User: How can a small protein grip a site that mixes greasy side chains, charged groups and strand backbone in need of hydrogen bonds? My target is small ribosomal subunit protein bS6 from the Parcubacteria group.

Target sequence: MQIYELGYLILPSLAEDRVLQAAEAIKSLVSANDGSVFAGEDPIKIDLAYTMSKTVGASKYVVNEAYIGWVKFELEPEKLGGVKVGVEKMNEVLRFLLIKAPKETSFTFTQSMKKALEVAEESSSPEAGVEEKVAVE

Starting 70-residue minibinder: QKKNYKKMKFEIYIYDKKKGKRKIKIADAEYDIENDVYNFKDAEARGLVFLYPFAVSPKGIFIELRLIEQ

Model: It has to cover nonpolar surface while compensating polar groups for the water they lose. Every structure and outcome here is computed, with no measurements behind it. The starting binder has no reliably predicted placement on the target.

User: Where does a binder with Arg22 to Lys and Pro58 to Tyr land relative to the start?

Model: On par, by prediction. It also lacks a dependable pose, leaving no contacts to compare. The start remains the best design so far.

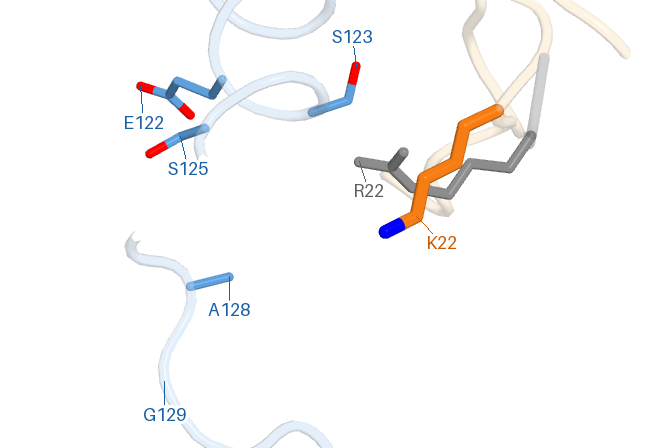
Arg22 to Lys, with the old side chain gray, the new one orange, and target residues including Glu122 and Ser123 blue. Here and below, any dashes link polar atoms that lie close in one sampled model; the text follows the consensus of the predictions, so the two can differ.

User: For binding, is Ile26 to Thr with Asn39 to Tyr an upgrade or a downgrade?

Model: A predicted upgrade, and both are kept. A credible pose emerges, with Tyr39 on the binder's third strand against target Lys100, while Thr26 on the second strand makes no consistent contact. An aromatic ring can cover lysine's hydrocarbon stem, but neither mutation is tested alone here.

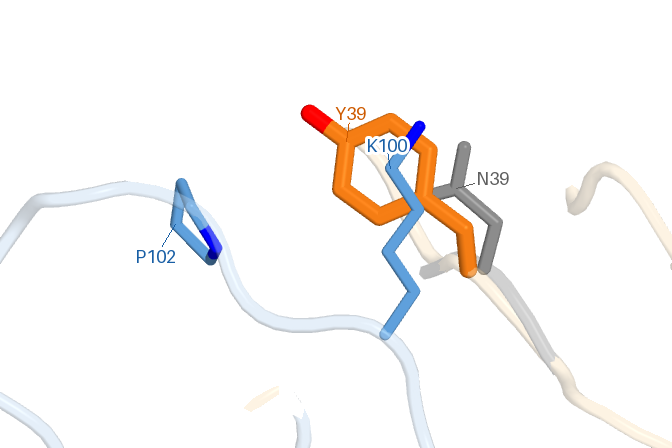
Asn39 to Tyr, with target Lys100 and Pro102.

User: Would Arg22 to Lys with Ser57 to Glu raise or lower binding relative to the best design so far?

Model: Neither; predicted binding is similar, so both are dropped. On the second strand, Lys22 rests against target Ser123 without arginine's hydrogen bonds to that residue and the Ala120 backbone. Binder loop position 57 trades target Met113 for Ala49 and a backbone bond with Asp47. Gains and losses may cancel.

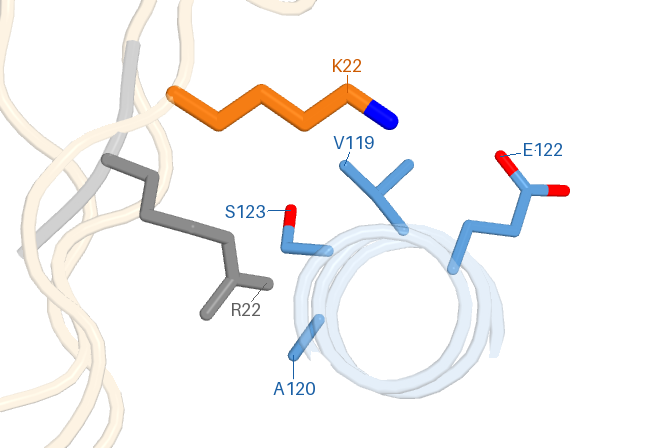
Arg22 to Lys, with target Val119, Ala120, Glu122 and Ser123.

User: Is binding diminished with Arg22 to Lys alone?

Model: No, it is predicted to hold level, and Arg22 stays. Lysine preserves the positive charge and a hydrogen bond to target Ser123, which may be enough despite losing the bond to target Ala120.

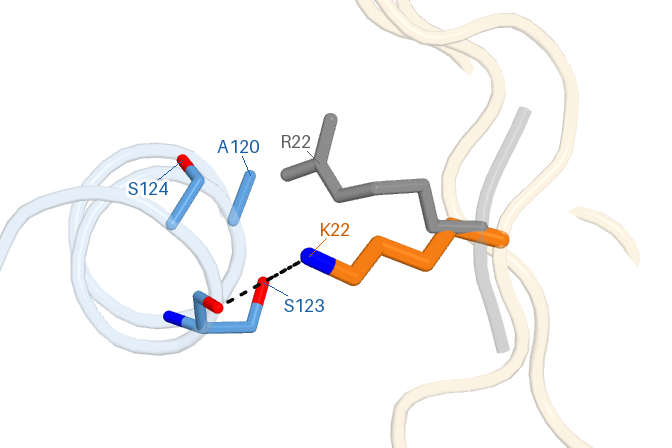
Arg22 to Lys, with target Ala120, Ser123 and Ser124.

User: Could Pro58 to Tyr alone weaken the interaction?

Model: Unlikely; it is expected to stay similar. Proline in this binder loop touches target Met113, and the larger tyrosine also reaches Leu117. Elsewhere, binder Phe54 gains contacts while Phe50 loses target Glu5. The mutation is set aside.

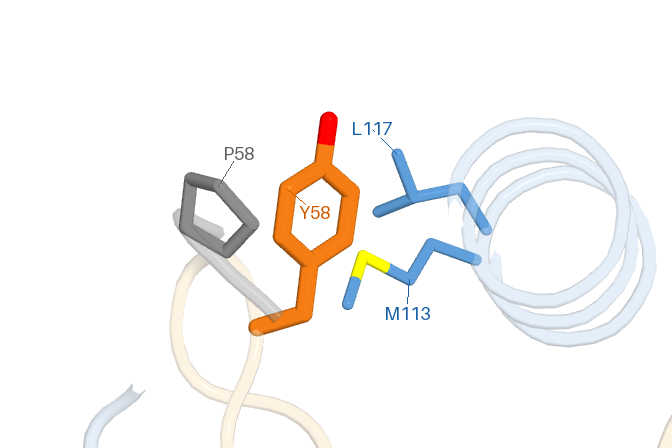
Pro58 to Tyr, with target Met113 and Leu117.

User: Is the interaction likely to be reinforced by Tyr15 to Lys with Lys23 to Leu?

Model: No, the prediction leaves it as is, and neither is kept. These positions on the binder's first and second strands make no lasting target contact before or after, which probably explains the indifference.

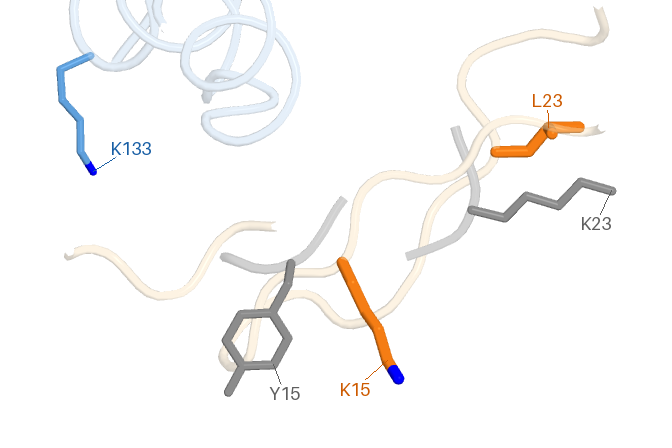
Tyr15 to Lys and Lys23 to Leu, with target Lys133.

User: Where does the Phe40 to Leu mutant land relative to the best design so far?

Model: Above it in predicted binding, so Leu40 is kept. Phenylalanine in this loop has no steady partner on the target, whereas leucine forms a backbone-to-backbone hydrogen bond with target Lys100. The pose shifts, bringing binder Tyr39 and Lys41 against target Pro102. The smaller side chain may let the main chains approach.

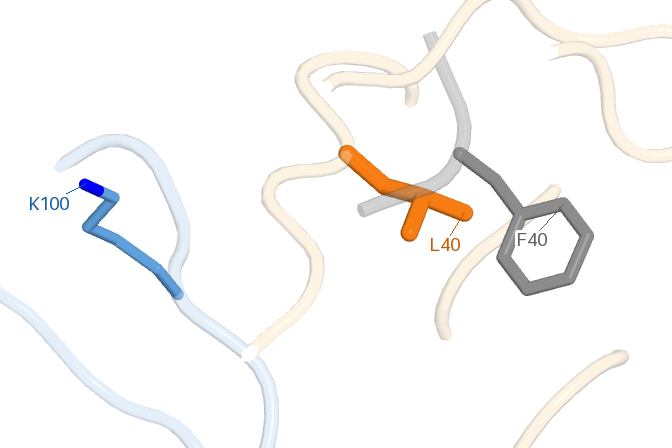
Phe40 to Leu, with target Lys100.

User: Is Lys41 to Leu with Leu48 to Ile an upgrade or a downgrade?

Model: A large predicted downgrade, and both are discarded. Binder loop residue Lys41 had touched target Pro102, and binder helix residue Leu48 had grazed target Ser112; now no reliable pose remains. Isoleucine branches close to the backbone and may strain the helix, but either mutation could be responsible.

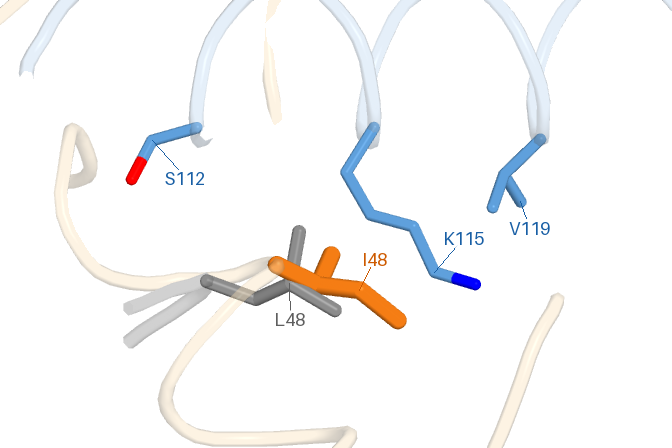
Leu48 to Ile, with target Ser112, Lys115 and Val119.

User: Would Asp36 to Gln be expected to raise or lower binding?

Model: Neither; computed binding is about unchanged, so Asp36 stays. This third-strand aspartate only brushes target Lys84, while glutamine makes a hydrogen bond to it involving backbone. That bond may merely offset the lost charge attraction.

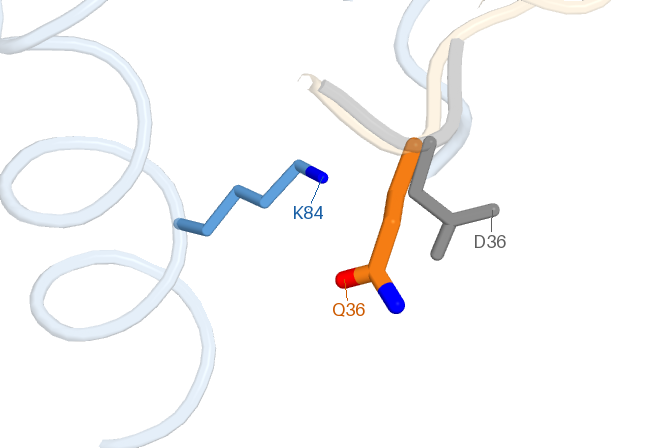
Asp36 to Gln, with target Lys84.

User: Is binding diminished with Val37 to Ala and Phe62 to Leu?

Model: Yes, severely in the prediction, with no trustworthy pose left, so neither is kept. Val37 on the binder's third strand had nestled against target Leu98, Ile99 and Lys100, and Phe62 on its fourth against target Ala49. Both mutations remove nonpolar bulk, plausibly loosening the fit, though their effects cannot be separated.

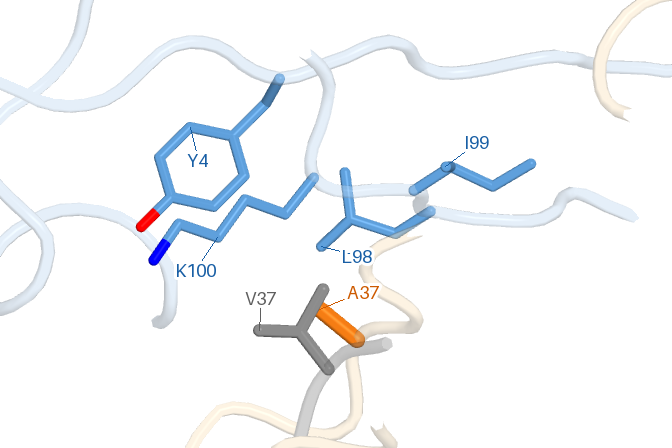
Val37 to Ala, with target Tyr4, Leu98, Ile99 and Lys100.

User: Could Pro58 to Tyr weaken the interaction now that the binder carries Leu40?

Model: Unlikely; it is predicted to strengthen it, and Tyr58 is adopted. Proline has no steady contact here, and tyrosine only skims target Leu117, too little to explain the gain. The pose also shifts: binder Ile24 meets target Ala116 and binder Asp36 forms a salt bridge with target Lys84, although Leu40 loses its backbone bond. A mutation's value can depend on the surrounding sequence.

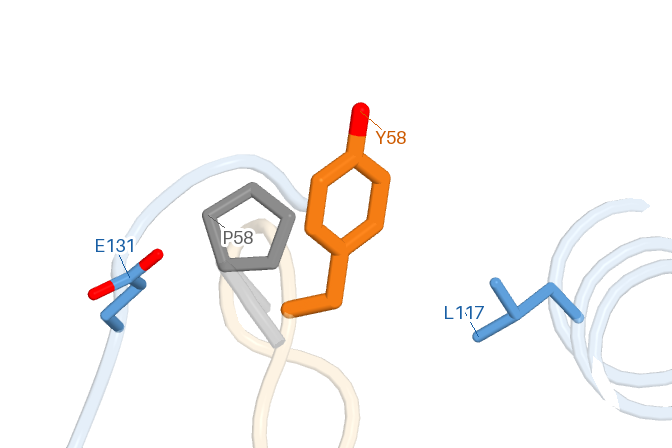
Pro58 to Tyr, with target Leu117 and Glu131.

User: Is the interaction likely to be reinforced by Ile14 to Ala, Arg22 to Lys and Tyr38 to Pro together?

Model: Yes, reinforced in the model, and all three carry forward. On the first strand, Ile14 had touched only target Ala120; Ala14 also reaches Ala116 and Val119, perhaps because a small side chain lets the target helix come closer. Lys22 meets target Val119 and bonds to the Glu122 backbone, replacing arginine's bond to Ser123.

On the third strand, Pro38 retains tyrosine's backbone bond with target Lys100 but loses the one with Leu98, consistent with proline lacking an amide hydrogen. Packing against target Leu97 goes too. The pose shifts, and no single mutation can take the credit.

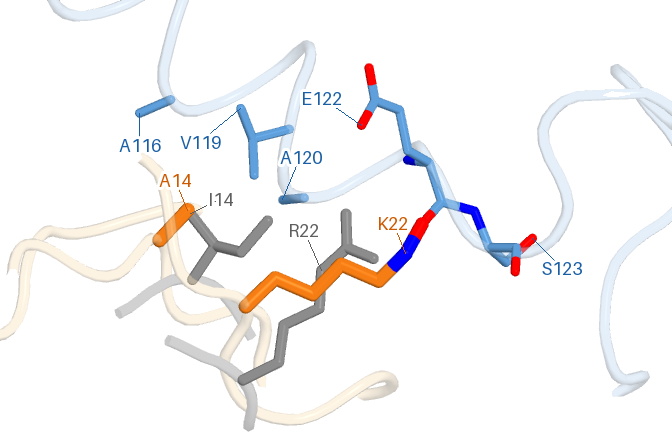
Arg22 to Lys and Ile14 to Ala, with target Ala116, Val119, Ala120, Glu122 and Ser123.

User: Where does Tyr39 to Val land relative to the best design so far?

Model: Far below it, by prediction, so Tyr39 stays. Tyrosine spans target Lys100, Ala101 and Pro102, whereas valine reaches only Lys100. Valine suits strands but seems too short for this stretch. Binder Ala14, Val49 and Phe50 also lose contacts, suggesting the ring helps seat the wider interface.

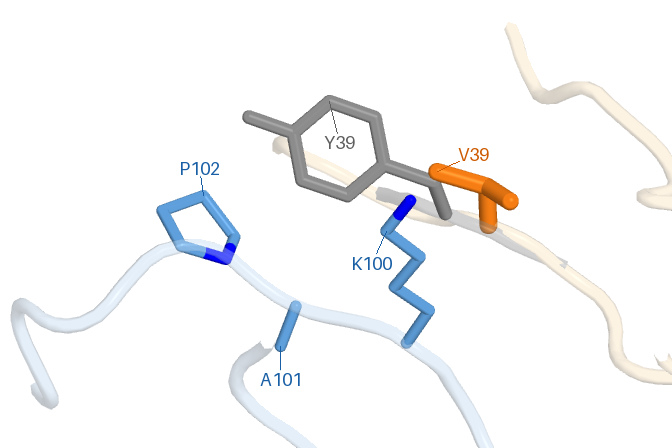
Tyr39 to Val, with target Lys100, Ala101 and Pro102.

User: Is combining Asn35 to Lys, Pro38 to Leu and Ser57 to Glu an upgrade or a downgrade?

Model: A steep predicted downgrade, and none is kept. Binder Ser57 had lain along target Asp47, Leu48 and Ala49, with a backbone bond to Asp47. Glutamate hardly reaches Asp47, possibly through charge repulsion, yet it made that bond in an earlier mutant, so any penalty depends on context. Binder loop position 35 loses a light touch on target Leu80, while Leu38 regains the backbone bond with target Leu98. The blame cannot be assigned.

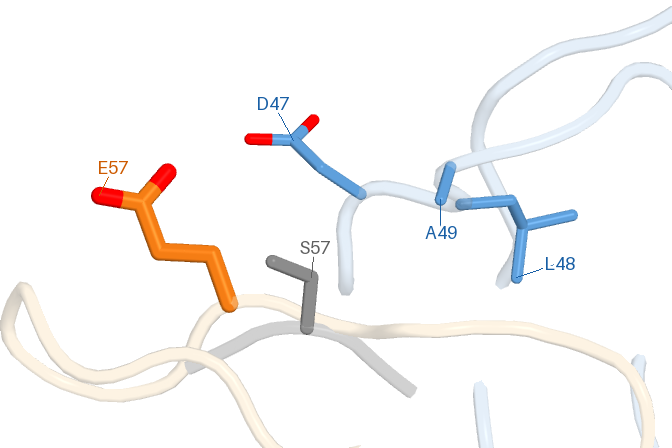
Ser57 to Glu, with target Asp47, Leu48 and Ala49.

User: Would Ala55 to Gly, Ser57 to Asn and Tyr58 to Phe raise or lower binding?

Model: Lower it, the prediction says, so this binder loop stays unchanged. Gly55 keeps the backbone bond with target Ala49 but, lacking a methyl group, loses target Tyr50. Asn57 preserves serine's contacts. Phe58 holds target Met113 and Leu117 but loses tyrosine's contact with Lys114. Reduced packing and glycine's flexibility may both contribute.

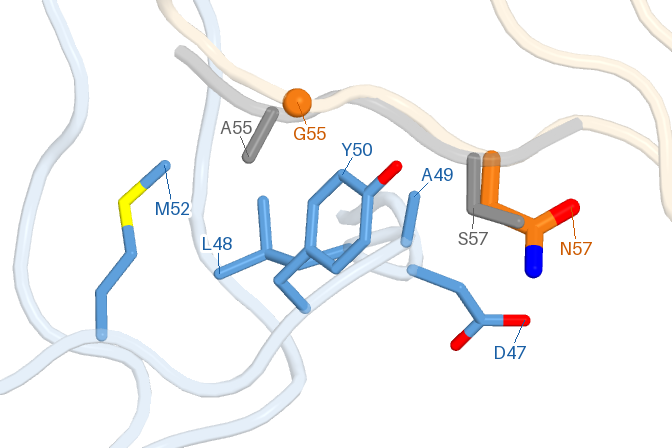
Ser57 to Asn and Ala55 to Gly, with target Asp47, Leu48, Ala49 and Tyr50.

User: Is binding diminished in the Ile61 to Tyr mutant?

Model: Yes, predicted binding falls sharply, and Ile61 stays. This loop isoleucine fits against target Ala116, Leu117 and Ala120. Tyrosine loses Ala116, and binder Ala14, Lys22 and Ile24 also lose contacts along that stretch. The bulky ring may wedge the surfaces apart, outweighing a new salt bridge from binder Glu44 to target Lys115.

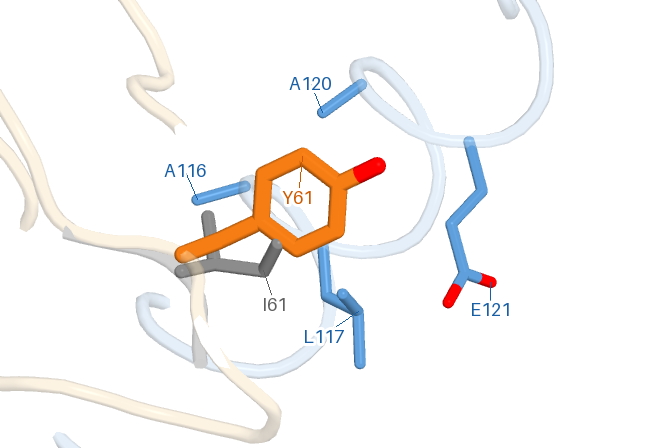
Ile61 to Tyr, with target Ala116, Leu117, Ala120 and Glu121.

User: Which design is best overall?

Model: The one carrying Ala14, Lys22, Thr26, Pro38, Tyr39, Leu40 and Tyr58. It is predicted to bind far better than the start, with a confidently modelled interface.

Final sequence: QKKNYKKMKFEIYAYDKKKGKKKIKTADAEYDIENDVPYLKDAEARGLVFLYPFAVSYKGIFIELRLIEQ

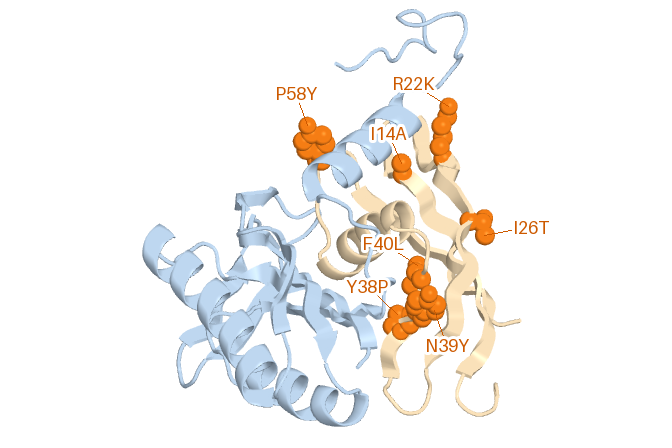
The final complex, with the target pale blue, the binder pale orange and side chains that differ from the start as orange spheres.

User: What does this target want from a binder?

Model: The predictions favor backbone pairing supported by close nonpolar packing. Along target Leu98 to Pro102, that means binder Val37, a broad ring at 39, and backbone bonds from Pro38 and Leu40. Along target Asp47 to Tyr50, compact binder Ala55 and Ser57 pair backbones, with Phe62 alongside.

Against the target helix around Met113 to Ala120, the favored binder has small Ala14, aliphatic Ile24 and Ile61, and aromatic Tyr58. The binder's own helix covers hydrophobic surface with Phe50, Leu51 and Phe54, and pairs Arg46 with target Glu5, though no mutant tests those positions.

The predictions argue against shrinking binder Tyr39 to valine or enlarging Ile61 to tyrosine. From combined mutations, and so less certainly, they also discourage trimming 37 and 62, pairing Leu41 with Ile48, or stripping contacts from the loop at 55 to 58.